The binder covered a largely helical surface of the flagellar protein FliT from Cohnella candidum, where hydrophobic patches alternate with charged and polar side chains. It was an 88-residue minibinder that made most of its starting contacts through helix 1.

Target sequence: MIRSDVSVHDAFRRMIETSEAILELDLEEEEDAERLGALQARQVALRVHIERAWSSAYRNDPEIHALTEKAYESERQVNDRLKAARQMFSNHLSKIQVGSRMKNAYHHEYSQAEGYFFDRKK

Starting binder sequence: MARSRLLKGAISELKHIFDQRYYIFFVEARSNDDDLADAIEEKRDEMEDFVEDVLENDDLDEEEEEELESVYEEFKEELEELLEELEE

This is the structural model for those sequences.
Amino acid sequence: MIRSDVSVHDAFRRMIETSEAILELDLEEEEDAERLGALQARQVALRVHIERAWSSAYRNDPEIHALTEKAYESERQVNDRLKAARQMFSNHLSKIQVGSRMKNAYHHEYSQAEGYFFDRKK
Amino acid sequence: MARSRLLKGAISELKHIFDQRYYIFFVEARSNDDDLADAIEEKRDEMEDFVEDVLENDDLDEEEEEELESVYEEFKEELEELLEELEE
Repeated sequence: MIRSDVSVHDAFRRMIETSEAILELDLEEEEDAERLGALQARQVALRVHIERAWSSAYRNDPEIHALTEKAYESERQVNDRLKAARQMFSNHLSKIQVGSRMKNAYHHEYSQAEGYFFDRKK
Repeated sequence: MARSRLLKGAISELKHIFDQRYYIFFVEARSNDDDLADAIEEKRDEMEDFVEDVLENDDLDEEEEEELESVYEEFKEELEELLEELEE
């Protein structure tokens, strides 16, 4: 929950910082995958706060415009990072499928599919 | 394993596409309502395309597919409500 006295400006700055923290994660690490969830929840709370505190006065505030554009760009970078991770993981599963006739030989797919670890990027 | 890491990644990606609506709403507030509605429709279409791609190309089981679709339908409904508010 975000305190009601946090300014819209500070909420946007915190959102950008949170996106930057997400971009520094190693999504192959289980701790970092769990941290992704916590950081995303923080971003949801920040967006709710901005929505509640938003007023038409901010439409003409150039600092808000700049913060919003930077936050949007940071969000797109996070989305691109997640897309790249999914693509790498999906490509790995495709290779496993071609190389293995026995789908789900009990838990063989766990050694590779359960990892999601193939989205390592850094 | 109903909650695979692949599913969690797909839901995270879908959530980020959906959440871009906030920036469109705030950034595009300088635009008229028609331009805002068009941008929101673009995000709805992007979510649909994403879900179709995952369902066709990623190896999710039936339960995982149902969960992804459920999340998508919830987000889609929220975007449709926003679009209705933007209509005259």

All structures and binding outcomes here were predicted by computer, and none was measured. Residues belong to the binder unless identified as the target's.

## Variant 1: positions 20 and 23

Compared with the starting design, the binder carrying Q20→P + Y23→F showed a predicted loss of affinity. In helix 1, Q20 had rested against target Y72, and Y23 had sat among target F12, M15, T68, A71, Y72 and E75. The variant could not be placed reliably. Proline may have distorted the helix, but its effect was not separated from the loss of the tyrosine hydroxyl.

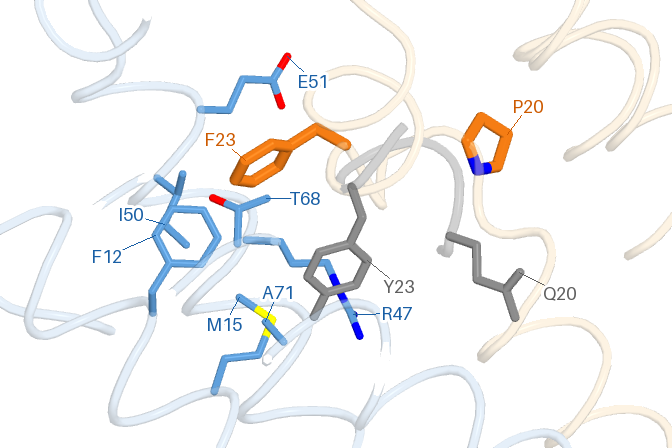
Q20→P + Y23→F laid onto the earlier pose, with old side chains in gray, new ones in orange, and target residues including F12, M15 and A71 in blue. Throughout, dashed lines are the polar contacts of just the one model drawn; the discussion ignores those that don't recur across predictions.

## Variant 2: positions 5 and 6

R5→H + L6→F likely disfavored complex formation. Near the start of helix 1, R5 had hydrogen-bonded to the backbone of target L27, and L6 had leaned on target R86. No dependable pose emerged, so insufficient reach from histidine or crowding from phenylalanine remained guesses.

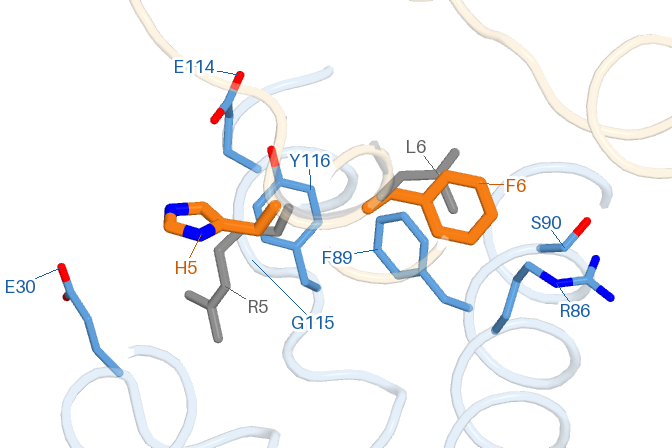
R5→H + L6→F laid onto the earlier pose, near target E30, R86 and F89.

## Variant 3: positions 19 and 22

The D19→Q + Y22→W variant was predicted to bind far more strongly than the starting design, and it became the current lead. In helix 1, position 19 exchanged a salt bridge with target R47 for hydrogen bonds and packing with target Q43 and E75. W22 kept the tyrosine's hydrogen bond to target E51 and added contact with target F12 and I50. The pose shifted, and L6 reached target L93.

A neutral amide may suit the vicinity of target E75 better than a carboxylate, and an indole can cover more hydrophobic surface than a phenol. Either could have contributed.

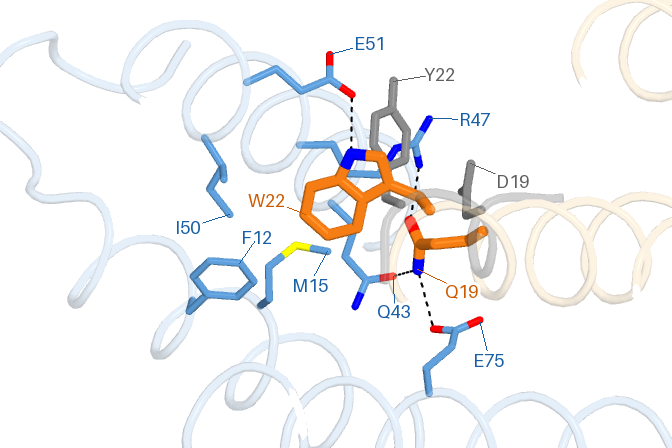
D19→Q + Y22→W beside target F12, Q43, R47, I50, E51 and E75.

## Variant 4: positions 13 and 19

Against the current lead, E13→L + Q19→D showed a large loss of predicted affinity. E13, in helix 1, had formed a salt bridge with target R86, which leucine cannot make. Aspartate at 19 returned a negative charge to a position that had bonded to target E75. Both were plausible costs, although the binder's placement was too uncertain to confirm either.

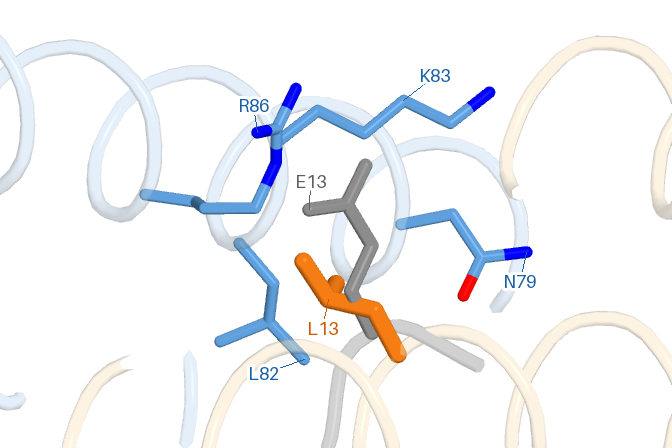
E13→L near target N79, L82, K83 and R86.

## Variant 5: position 22

W22→V likely made complex formation less favorable. Valine still touched target R47 and I50, but lost the contact with target F12 and the hydrogen bond to target E51. Y23 picked up target F12 and R21 paired with target E51, apparently without making up the difference. A short, branched side chain probably filled this site poorly.

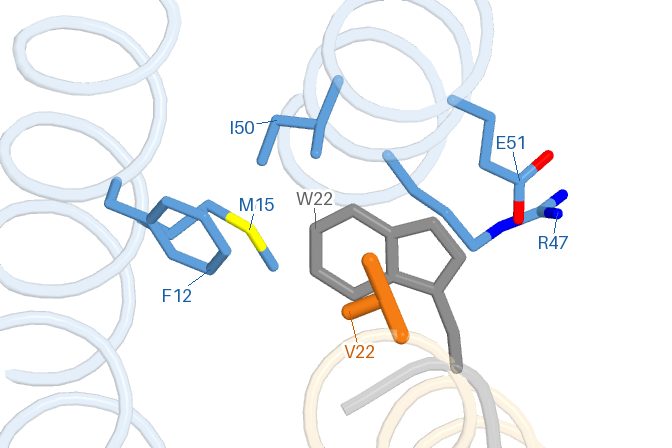
W22→V among target F12, M15, R47, I50 and E51.

## Variant 6: positions 23 and 27

As modelled, the Y23→F + V27→F variant seemed to bind less strongly than the current lead. Toward the end of helix 1, F23 retained the tyrosine's packing partners and F27 added target H65. However, H16, Q19 and Q20 lost packing against target Q40, Q43 and E75, respectively. Extra contact at the end of the helix may have come at the expense of its middle.

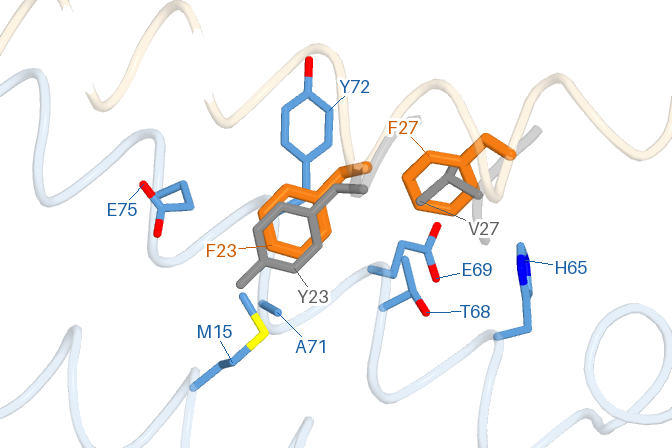
Y23→F + V27→F facing target M15, H65, T68, Y72 and E75.

## Variant 7: positions 19 and 20

Relative to the current lead, Q19→D + Q20→P showed a steep fall in computed affinity. Q19 had bonded to target Q43 and E75, while Q20 lay against target Y72 and E75. The new contacts could not be established. Charge repulsion and a helix disrupted by proline were both reasonable suspects.

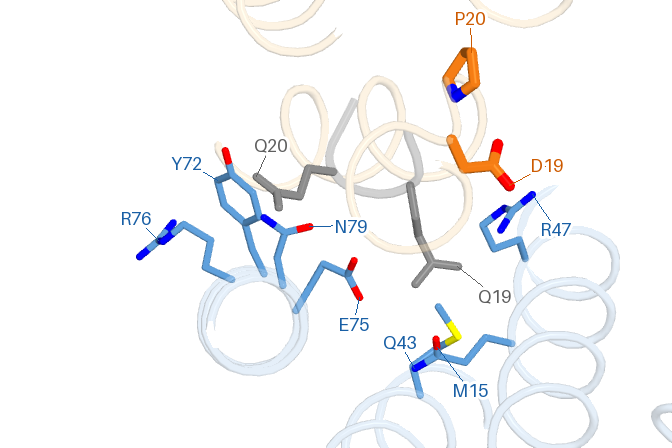
Q19→D + Q20→P laid onto the earlier pose, near target Q43, R47, Y72 and E75.

## Variant 8: position 46

E46→Q likely favored complex formation, and it was carried forward. In helix 2, E46 had only grazed target N79, and Q46 made no consistent target contact. Elsewhere, H16 lost target Q40 and moved its hydrogen bond with target E75 to that residue's backbone, while Q19 reached target V44 and R21 reached target Y72. Removing a charge may have helped indirectly, but the contacts gave no clear explanation.

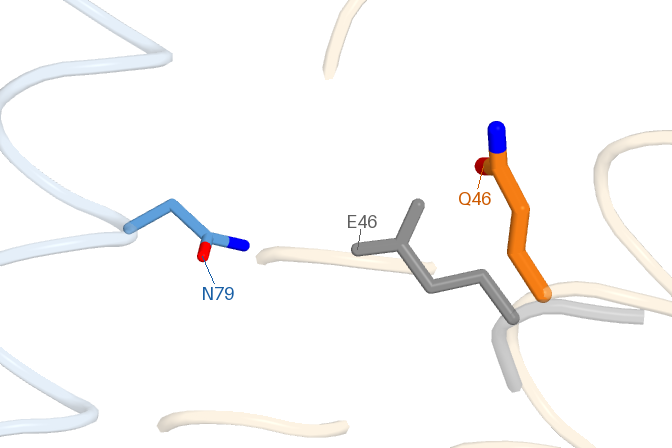
E46→Q near target N79.

## Variant 9: position 29

The A29→D variant was expected to bind less strongly than the current lead. This loop position after helix 1 stayed peripheral, brushing target R59 as alanine and target H65 as aspartate. The contacts of S12 and H16 with target Q40 rearranged, but nothing clearly accounted for the decline.

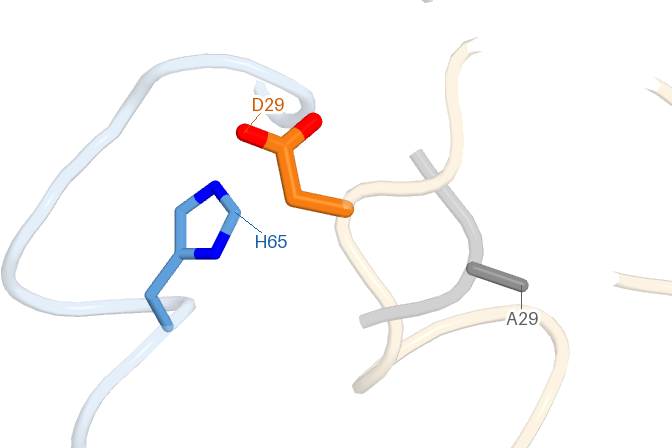
A29→D near target H65, with the old binder laid onto the new pose.

## Variant 10: position 5

Compared with the current lead, the binder carrying R5→Y showed a large predicted loss of affinity. R5 had bonded to the backbone of target E28 and lain against target E30 and F89. Tyrosine bonded to the backbone of target L27 and touched target A33 and F89 in a shifted pose, while Y23 lost target T68. A flexible, positive side chain probably suited this acidic stretch of the target better.

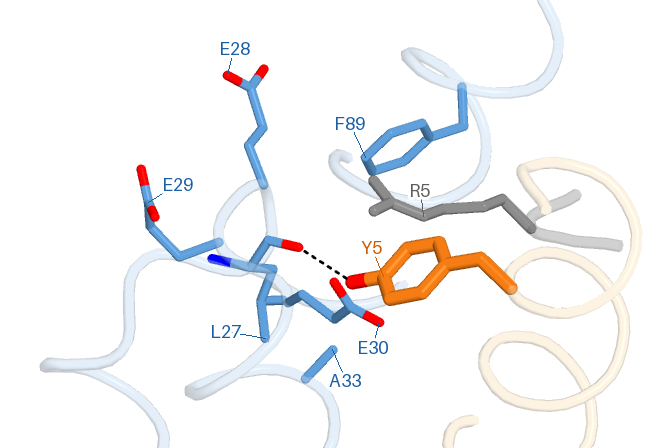
R5→Y beside target L27, E28, E30, A33 and F89.

## Variant 11: positions 5 and 50

R5→F + F50→W likely disfavored complex formation by a wide margin. Phenylalanine offered neither the charge nor the hydrogen-bond donors of R5. Tryptophan enlarged a helix 2 residue that had only skimmed target R86. No trustworthy pose was obtained, and although the result echoed R5→Y, it could not be assigned to position 5 alone.

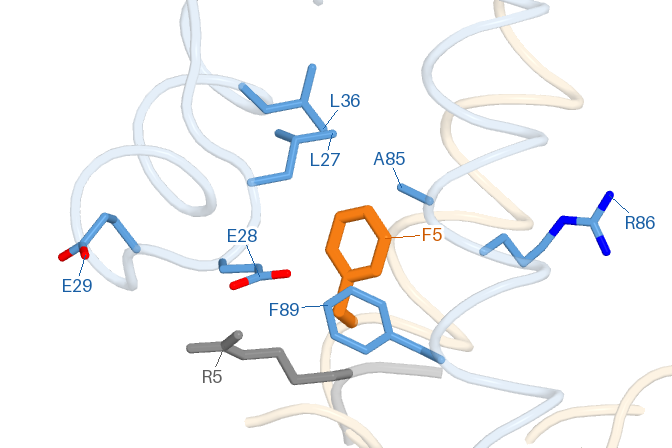
R5→F near target L27, E28, E29 and F89.

## Variant 12: positions 10 and 12

In the prediction, the A10→W + S12→Y variant bound less strongly than the current lead. Both new rings in helix 1 found partners: W10 deepened alanine's marginal contact with target R86, and Y12 lay against target L36 and Q40. Yet the pose shifted, and the hydrogen bond from the backbone of position 12 to target Q40 disappeared. The added bulk may have changed how the helix was seated.

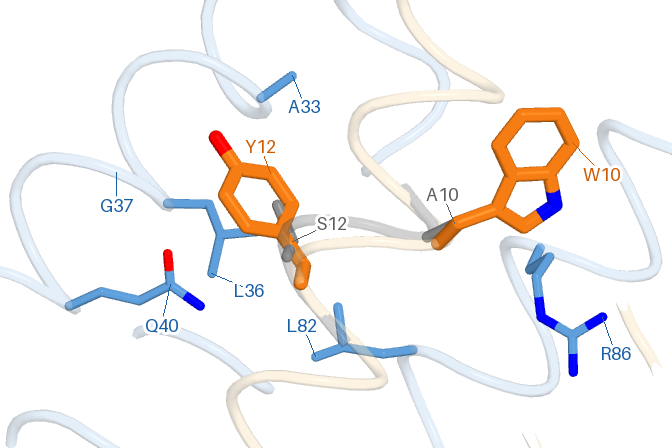
A10→W + S12→Y facing target L36, Q40, L82 and R86.

## Variant 13: positions 9 and 16

G9→V + H16→S showed a gain in predicted affinity over the current lead, and both helix 1 mutations were kept. Where glycine had made no lasting contact, V9 nestled against target L82, A85, R86 and F89. S16 gave up histidine's packing with target V78 and L82 but bonded to both the backbone and side chain of target E75. The pose shifted, adding hydrogen bonds from S12 to target Q40 and from the E13 backbone to target N79.

Valine plausibly filled a hydrophobic gap while serine let the helix settle, though neither was tested alone.

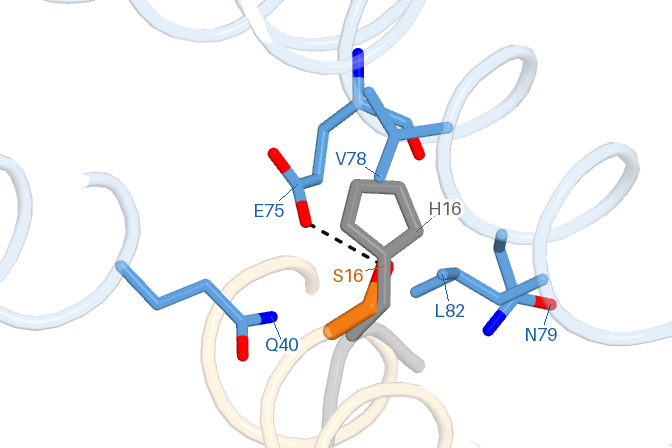
H16→S beside target Q40, E75, V78, N79 and L82.

## Variant 14: position 22

W22→Y likely left complex formation about unchanged, and W22 stayed. Tyrosine retained target M15 and R47 but lost target F12, I50 and E51, so those contacts appeared dispensable in this background. This hinted that Q19 had mattered more in variant 3, although the binder had changed since then.

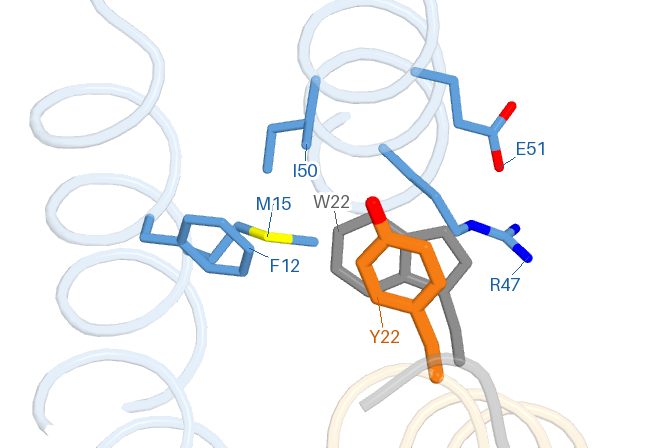
W22→Y among target F12, M15, R47, I50 and E51.

## Variant 15: positions 65 and 69

The E65→D + E69→I variant was predicted to bind about as strongly as the current lead and was not kept. Neither helix 3 position had engaged the target consistently. D65 now formed a salt bridge with target K103 and a hydrogen bond with target H107, while I69 touched target Y110. These gains may have been offset as D58 lost target R86 and S90.

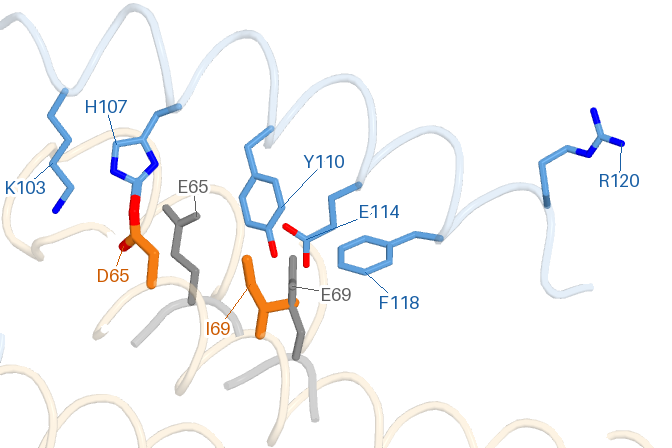
E65→D + E69→I near target K103, H107 and Y110.

## Variant 16: position 50

The binder carrying F50→L gained predicted affinity over the current lead and replaced it. F50 had by then come to rest against target R86, which leucine scarcely reached. R3 gained target L93, while L6, Q19 and Y23 lost some contact. A smaller side chain may have eased packing between the binder's helices, but the interface contacts did not explain the gain.

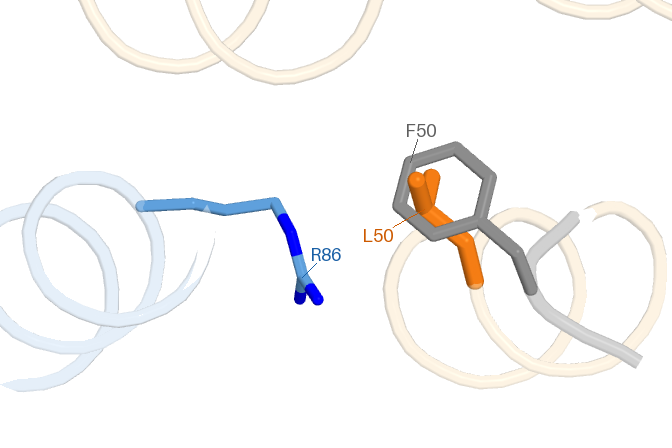
F50→L near target R86.

## Variant 17: position 59

D59→N likely had little effect on complex formation, and D59 was retained. This loop residue had made glancing contact with target Q97 and R101, and asparagine brushed only the former. Its charge probably mattered little at the edge of the interface.

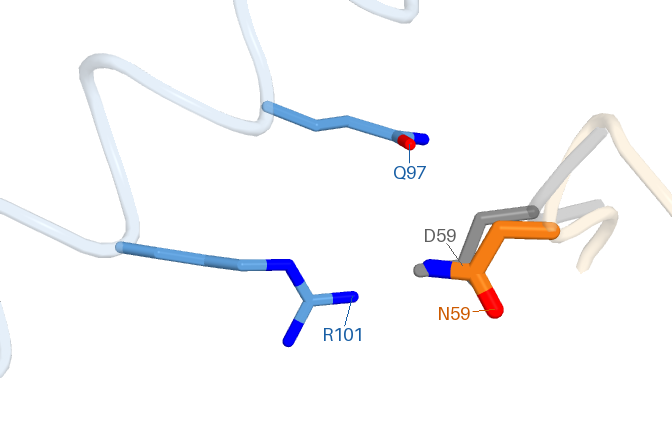
D59→N near target Q97 and R101.

## The resulting design

Variant 16 was the best overall, with predicted binding far stronger than at the start. It carried G9→V + H16→S + D19→Q + Y22→W + E46→Q + F50→L, and its interface was modelled with confidence.

Final binder sequence: MARSRLLKVAISELKSIFQQRWYIFFVEARSNDDDLADAIEEKRDQMEDLVEDVLENDDLDEEEEEELESVYEEFKEELEELLEELEE

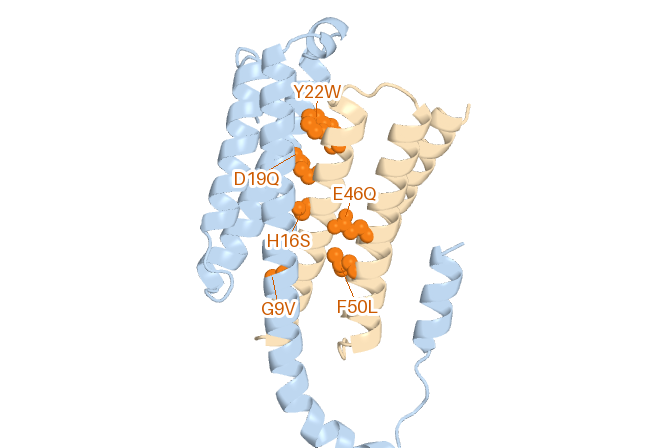
The final complex, with the target in pale blue, the binder in pale orange, and side chains that differ from the start as orange spheres.

## What the predictions favored

Helix 1 carried the interface. The predictions favored arginine at 5, beside the target's acidic E28–E30 stretch, and a compact hydrophobic residue at 9 together with a small polar one at 16. They also favored neutral glutamine at 19, near target Q43, R47 and E75, alongside an aromatic residue at 22, where tyrosine and tryptophan performed similarly. The best design retained S12 against target Q40, E13 paired with target R86, and Y23 against target A71, Y72 and E75. In helix 2, leucine was preferred at 50 and glutamine at 46, which bonded to target N79 in the final model.

The predictions argued against rings at 5, valine at 22 and aspartate at 29. On evidence from paired mutations only, they also discouraged aspartate at 19, proline at 20, and added aromatic bulk at 10, 12 or 27. Extending the interface through helix 3 brought no predicted benefit, so the fit along helix 1 appeared to matter more than added contact.